A nanobody against a luciferase domain-containing protein from Bacteroidota

The surface this nanobody covered was a largely helical patch near the C-terminus of a luciferase domain-containing protein from Bacteroidota, where hydrophobic side chains lay among charged ones. Every structure and binding effect we will discuss was computed, and none was observed in an experiment.

The target sequence: MKLEITNEIENIILQWKETSATDGDFGLREFLFRGKEIGHIHSNGELDISFGNKLTKMLLSQNLVQQHLYVPETSITYKVSSEEQIPFAISLLRFSYILVLKKFCENDKQSITIFETELIKLPKSLSSIYLNIK

The starting nanobody: EVQLVESGGGLVQPGGSLRLSCTASGMTSDDFFMGWYRQAPGNQRELAATIYDEVFAIYADSVKGRFTISRDKNTVYLQMNSLKPEDTAVYYCHLLLKSSSGTVVRYWGQGTQVTVSS

This is the structural model for those sequences.
Amino acid sequence: MKLEITNEIENIILQWKETSATDGDFGLREFLFRGKEIGHIHSNGELDISFGNKLTKMLLSQNLVQQHLYVPETSITYKVSSEEQIPFAISLLRFSYILVLKKFCENDKQSITIFETELIKLPKSLSSIYLNIK
Amino acid sequence: EVQLVESGGGLVQPGGSLRLSCTASGMTSDDFFMGWYRQAPGNQRELAATIYDEVFAIYADSVKGRFTISRDKNTVYLQMNSLKPEDTAVYYCHLLLKSSSGTVVRYWGQGTQVTVSS
Repeated sequence: MKLEITNEIENIILQWKETSATDGDFGLREFLFRGKEIGHIHSNGELDISFGNKLTKMLLSQNLVQQHLYVPETSITYKVSSEEQIPFAISLLRFSYILVLKKFCENDKQSITIFETELIKLPKSLSSIYLNIK
Repeated sequence: EVQLVESGGGLVQPGGSLRLSCTASGMTSDDFFMGWYRQAPGNQRELAATIYDEVFAIYADSVKGRFTISRDKNTVYLQMNSLKPEDTAVYYCHLLLKSSSGTVVRYWGQGTQVTVSS
């Protein structure tokens, strides 16, 4: 079950422009965009994402995610235990992807177009957090 | 059906100003990007400015500090100051939204000519 969930998440993520996935230790699966990690999922279904201090605090305050066990000040964990949780897991990864995309928007007109498209796909719970950091 | 009505374009001297407006109708939500792309002869259509949720604006580097986009519900305005000959283009109102099926859809206006000429 959890391997099937990981594979489904990966199949969706790999449809995104310039993404890849690599294996890590102990069944860990890393998702990357242009060589930068946007998140990883453990064999037990725990999705970990580094959002940095400010966004991590905002996400935790909304009760959307859990603290990361080992890096609680800058990373979140979202445990994916069922298929119904996959859409929100994808949305968290999309949020991380958008943050990396934003760094490229000043130098790449195509990145701006992708950024617009990806931002409109986020649920309001995440897009409102993004808009509040500006 | 979604419709975009543009106005504003024209001919100005370098250093001049113009204000574009565009009103959208037929959407089922207010969750959209709306703004302008522009196309000069021989070039690809490129973003000039767009705004989401009345507060979040994105500008092309070539217009930052000179153009200001604002939105009042379903109408967006582009204030273009300190215009340069390089700003000469057809400006297309652009609407980006998520349809009821979850598909991202783009709509385009008819375009309005902006000409900056000494």

Residues are numbered sequentially along each chain, without an antibody numbering scheme. At the start, the binder's CDR1 reached target K124, and its CDR2 lay over target F115, L119, I120, Y130 and L131. CDR3 met target E116, T117, I120 and K121, with framework residues adding contacts nearby. Every change was made in the binder, and each mutant was compared with the best design so far, which we will call the reference.

Mutant 1 was I58->R/R106->E. Binder I58, in CDR2, had rested on target F115, while R106, in CDR3, had formed a salt bridge with target E116 and a hydrogen bond to T117. The pair was expected to weaken binding greatly, and we kept the starting design. No reliable pose emerged. A charge against an aromatic ring and an acid facing another acid were both plausible causes.

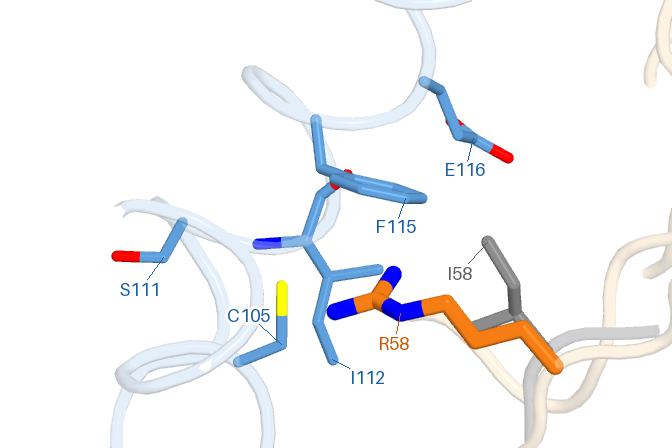
I58->R, laid onto the earlier design's pose, near target I112, F115 and E116, with the old side chain gray, the new one orange and target residues blue. Each close-up shows one of several predicted models, with close polar atoms joined by dashes; the discussion ignores those that don't recur across predictions.

Mutant 2 was I58->W/V104->F. Binder I58 had touched target F115, and V104, in CDR3, had sat against target T117, I120 and K121. The predicted strength of binding shrank sharply, so the reference stayed. The complex could not be modelled with confidence, perhaps because one or both rings were too bulky for their sites.

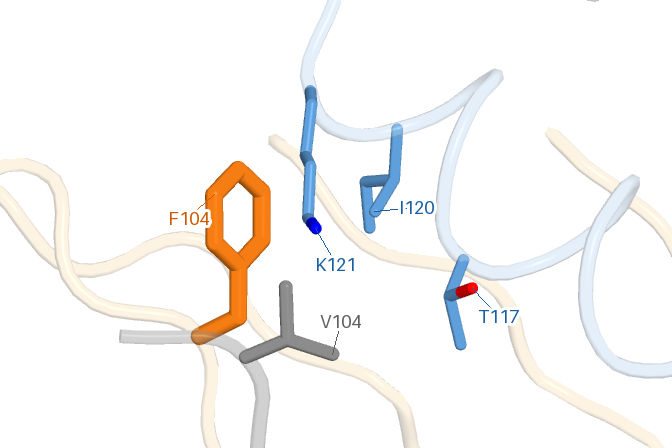
V104->F beside target T117, I120 and K121.

Mutant 3 was F56->V. This CDR2 ring had covered target F115, L119, Y130 and L131. The variant was predicted to bind less avidly than the reference and was dropped. It gave no dependable pose; valine may have been too short to reach across that patch.

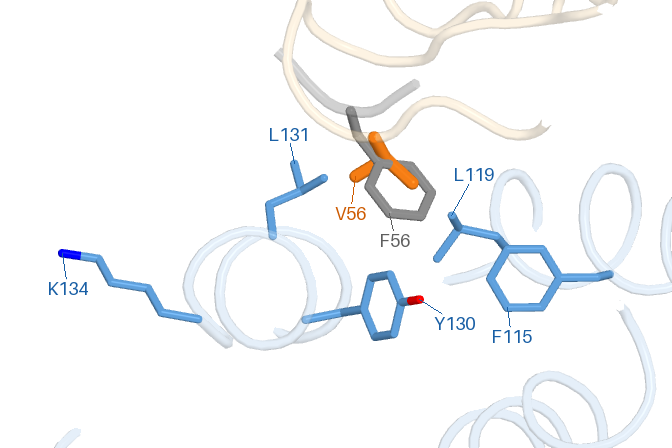
F56->V near target F115, L119, Y130 and L131.

Mutant 4 was K98->A, at a CDR3 lysine that had only grazed target I120 and K121. As modelled, the change appeared to be neutral for binding, and we kept the reference. Alanine settled against target I120 while binder V104 lost that contact, suggesting an even trade.

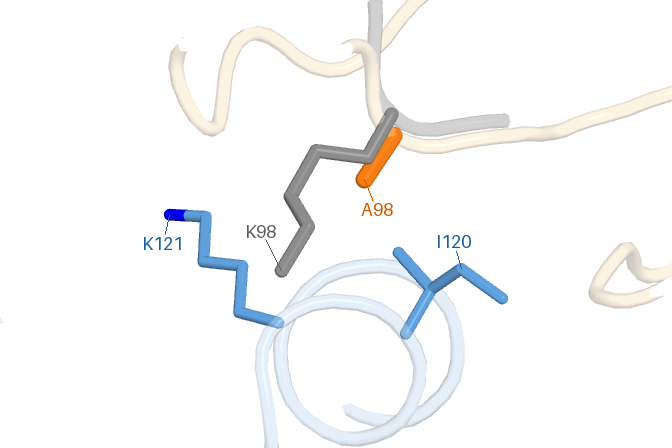
K98->A beside target I120 and K121.

Mutant 5 was Y52->A/D53->G, both in CDR2. The tyrosine had leaned on target I120 and L131, and the aspartate had brushed L131. The pair was expected to improve binding and became the reference. Neither new residue made much contact, but binder F33 and K98 now met target I120, with K98 also hydrogen bonding to its backbone. Binder D31, F33 and F56 each gave up some packing. Removing polar groups beside a hydrophobic patch may have helped, though neither change was tested alone.

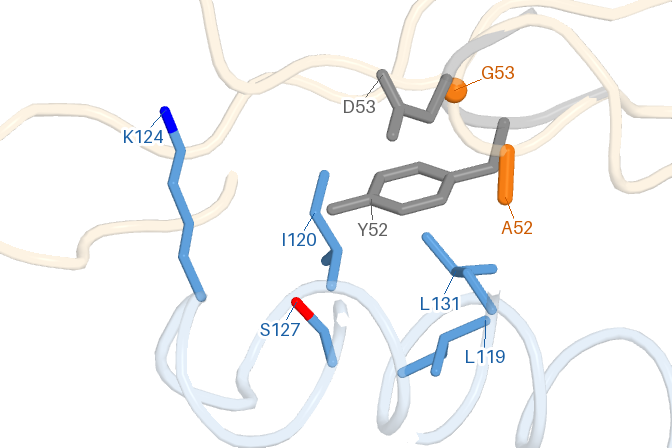
Y52->A/D53->G near target L119, I120, S127 and L131.

Mutant 6 was A52->F/F56->E/L97->F. Binder A52 had skimmed target L119 and L131, F56 now lay on Y130, L131 and K134, and L97, in CDR3, had scarcely reached I120. The predicted strength of binding grew, and all three changes were carried forward. F52 nestled among target L119, I120, S127 and L131. E56 formed a salt bridge with target K102 and a hydrogen bond to Y130, and packed against F115 and Y130. F97 remained marginal. Binder D31 gained a hydrogen bond to target S127, while binder T50 let go of E116. The contacts pointed to positions 52 and 56, without showing how to divide the credit.

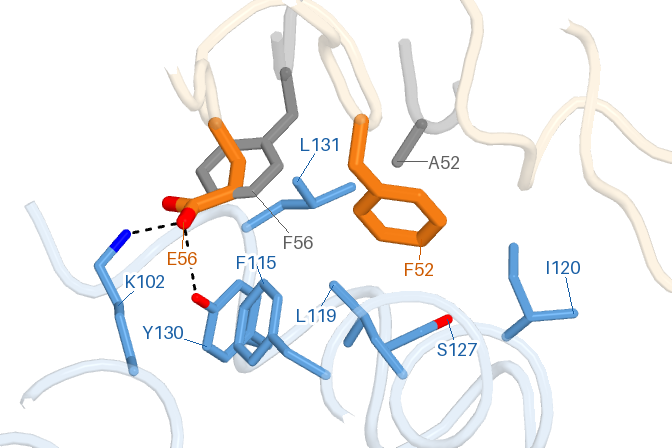
F56->E and A52->F among target K102, F115, L119, I120, Y130 and L131.

Mutant 7 was F52->H, replacing the ring that lay among target L119, I120, S127 and L131. The variant was predicted to bind far less avidly than the reference and was set aside. Histidine kept L119 and L131 but lost I120 and S127, and new hydrogen bonds from binder T50 and R106 did not compensate. A smaller, polar ring probably suited this greasy site poorly.

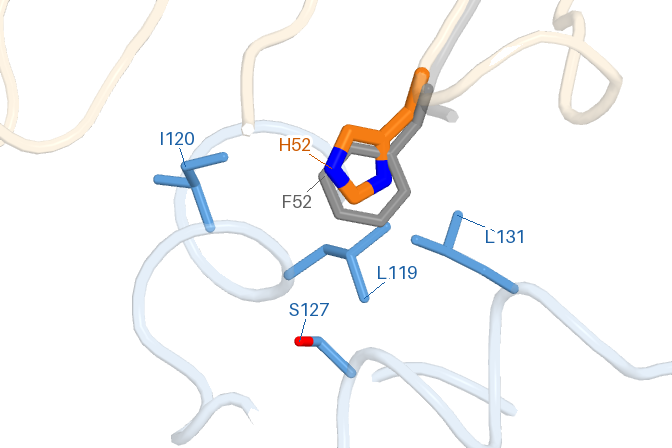
F52->H among target L119, I120, S127 and L131.

Mutant 8 was K98->L. The lysine was by then making only glancing contact with target I120, K121 and L122. As computed, the change appeared to boost binding, and this became the reference. Leucine packed against target K121, a contact binder V104 gave up, and binder D30 gained a salt bridge with target K124. Since alanine had earlier removed the charge without benefit, the gain plausibly required a longer nonpolar side chain against the hydrocarbon stem of K121.

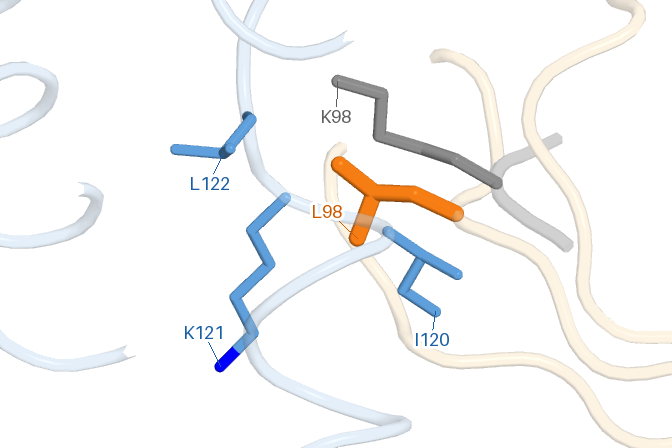
K98->L beside target I120, K121 and L122.

Mutant 9 was E56->D/F97->L/L98->Y. Binder E56 had engaged target K102, F115 and Y130, F97 had grazed I120, and L98 had rested on K121. The combination was expected to weaken binding and was not kept. Aspartate preserved the salt bridge and hydrogen bond but no longer reached target F115. L97 stayed peripheral, and Y98 touched both I120 and K121. The shorter acid was one possible cause, but its effect could not be separated from the others.

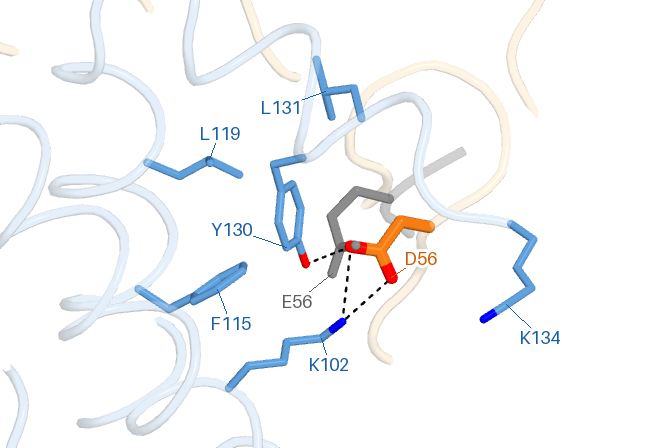
E56->D near target K102, F115 and Y130.

Mutant 10 was E56->F, returning the original ring to the position that had paired with target K102 and contacted F115 and Y130. The predicted strength of binding fell steeply, and the reference stood. Phenylalanine covered target F115, L119, Y130 and L131, but could make neither of glutamate's polar bonds. Binder D30 also lost its salt bridge, and F33 and F52 lost some packing. In this background, the polar bonds seemed to be worth more than extra hydrophobic coverage.

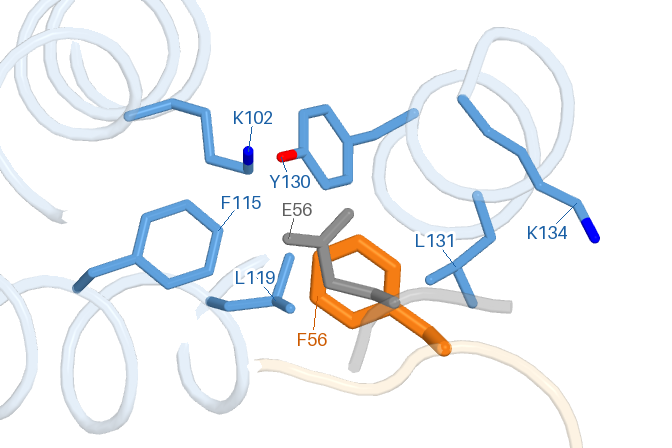
E56->F near target K102, F115, L119, Y130 and L131.

Mutant 11 was V55->G/L98->K. Binder V55, in CDR2, had lain against target L131 and K134, and L98 against K121. The variant was predicted to bind much less avidly than the reference and was discarded. Glycine held no steady contact, lysine only skimmed the surface, and the salt bridge from binder D30 disappeared. Undoing the gain of mutant 8 probably explained part of the loss, leaving the share of V55->G uncertain.

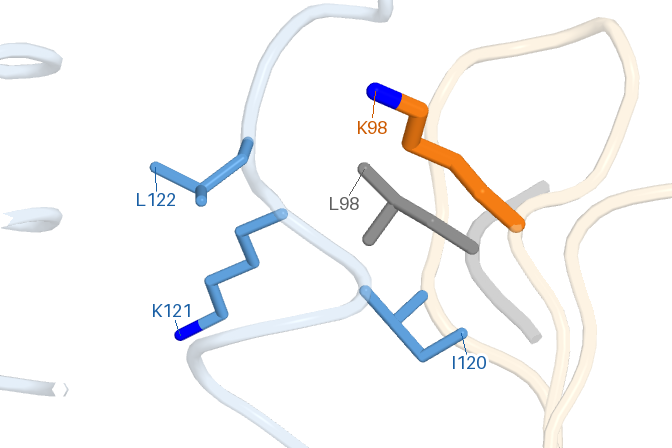
L98->K beside target I120, K121 and L122.

Mutant 12 was D30->T/D31->E, in CDR1. Both aspartates had formed salt bridges with target K124, and D31 had also hydrogen bonded to S127. As modelled, the pair appeared to compromise binding, so we kept the reference. T30 had no lasting contact, while E31 retained the bond to S127 and merely packed against K124. Losing the salt bridges with little in return was the likely cost.

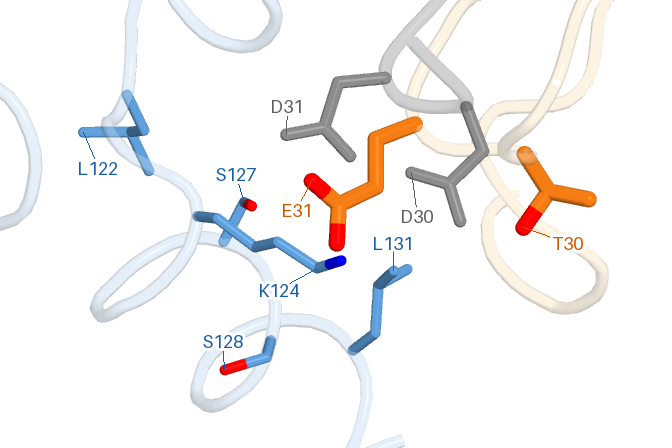
D31->E and D30->T near target K124 and S127.

Mutant 13 was E56->K, reversing the charge that had faced target K102, beside F115 and Y130. The change was expected to weaken binding severely and was not adopted. Lysine lay on target Y130 and L131 and hydrogen bonded to the backbone of I133. Elsewhere, binder K64 paired with target E106, but binder D61 came close to that same acid, and binder D30 lost its salt bridge. Trading attraction to K102 for repulsion may have shifted the whole interface.

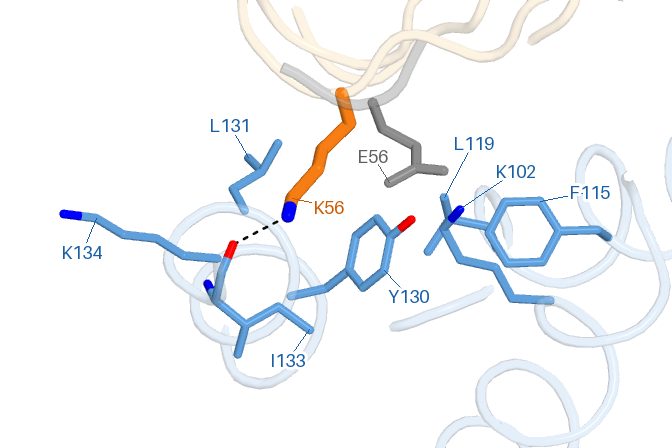
E56->K near target K102, Y130, L131 and I133.

Mutant 14 was F52->W, again at the ring contacting target L119, I120, S127 and L131. The predicted strength of binding dropped sharply, leaving the reference in place. Tryptophan lost I120, as histidine had, and binder D30 lost its bridge to target K124, although binder R106 gained one to E116. The site seemed to prefer phenylalanine's size and wholly nonpolar ring.

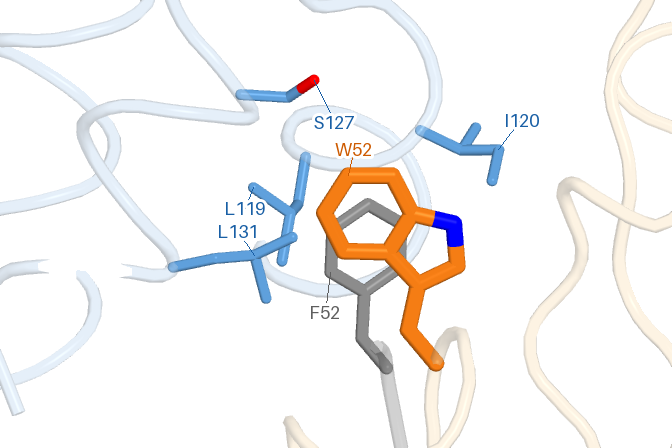
F52->W among target L119, I120, S127 and L131.

Mutant 15 was V55->I/I58->P/F97->Y. Binder V55 had touched target L131 and K134, I58 had sat on I112 and F115, and F97 had barely reached I120. The variant was predicted to bind far less avidly than the reference and was dropped. With no trustworthy pose, contacts could not explain the result. Proline may have distorted the strand at position 58, but it was not tested alone.

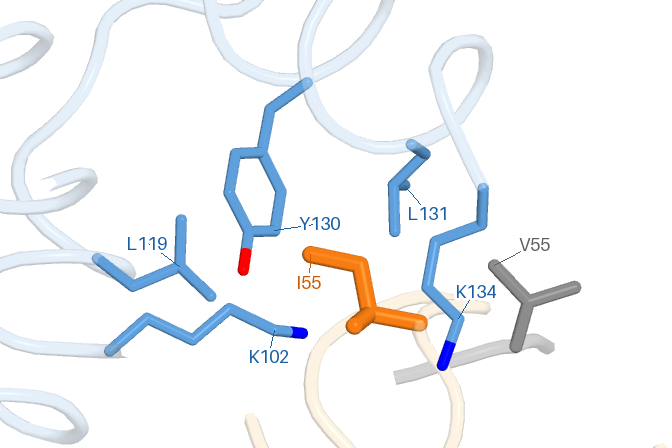
V55->I, laid onto the earlier design's pose, near target Y130, L131 and K134.

Mutant 16 was F33->Y/G53->N. Binder F33, in CDR1, had pressed against target F115, E116, L119 and I120, while G53 had brushed L131. As computed, the pair appeared to compromise binding badly, and the reference remained. No convincing pose was found. A buried hydroxyl at 33 or a side chain crowding the loop at 53 could have been responsible.

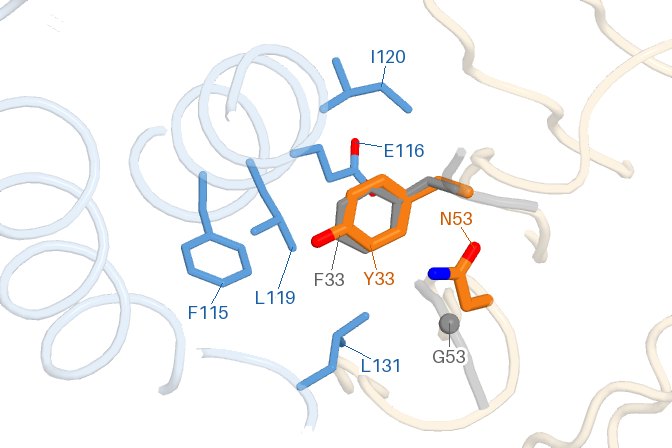
F33->Y/G53->N near target F115, E116, L119, I120 and L131.

Mutant 17 was D30->Q/D31->Y/I58->V. The binder's aspartates had paired with target K124, D31 had also bonded to S127, and I58 had rested on I112 and F115. The combination was expected to leave binding about as it was, and it did not replace the reference. Q30 only grazed target L131, but Y31 spread over K124, S127, S128 and L131. V58 kept isoleucine's contacts, and binder L98 gained target I120. The added packing may have offset the lost salt bridges.

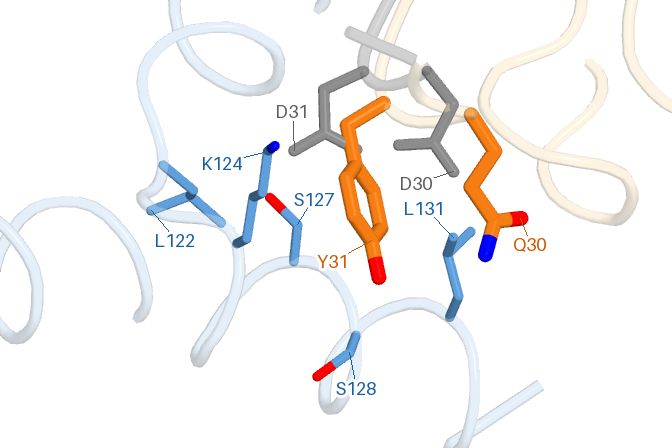
D31->Y and D30->Q near target K124, S127, S128 and L131.

The best design overall was mutant 8, which differed from the start by Y52->F/D53->G/F56->E/L97->F/K98->L. Its interface was modelled with confidence, and it was predicted to bind far better than the starting nanobody.

Its sequence: EVQLVESGGGLVQPGGSLRLSCTASGMTSDDFFMGWYRQAPGNQRELAATIFGEVEAIYADSVKGRFTISRDKNTVYLQMNSLKPEDTAVYYCHLLFLSSSGTVVRYWGQGTQVTVSS

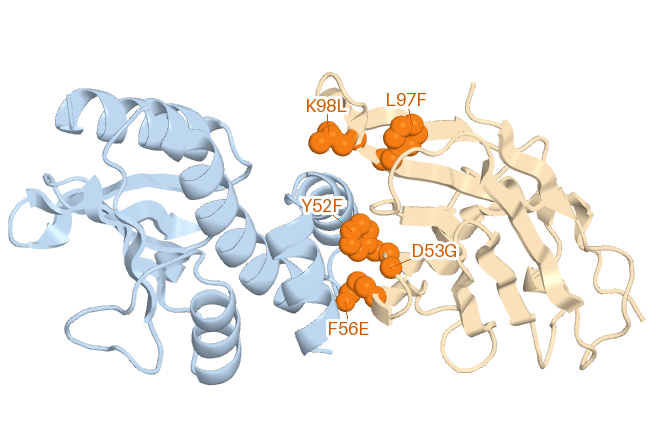
The whole final complex, with the target pale blue, the binder pale orange and the side chains that differ from the start as orange spheres.

So what did this target want? The predictions favored a nonpolar center, with binder F33 and F52 over target L119 and I120, and F52 also reaching L131. Around it, they favored aliphatic side chains: binder V55 on target L131, isoleucine or valine at 58 on target I112 and F115, L96 and V104 on target I120, and leucine at 98 on target K121. At the rim, they favored glutamate at binder 56, reaching target K102 and Y130. Aspartates at binder 30 and 31 suited target K124, although a combination with tyrosine at 31 did about as well.

The clearest things to avoid were histidine or tryptophan at 52, lysine, valine or a return to phenylalanine at 56, and a return to lysine at 98. Arginine, tryptophan or proline at 58 and tyrosine at 33 also looked risky, though each appeared only alongside other changes.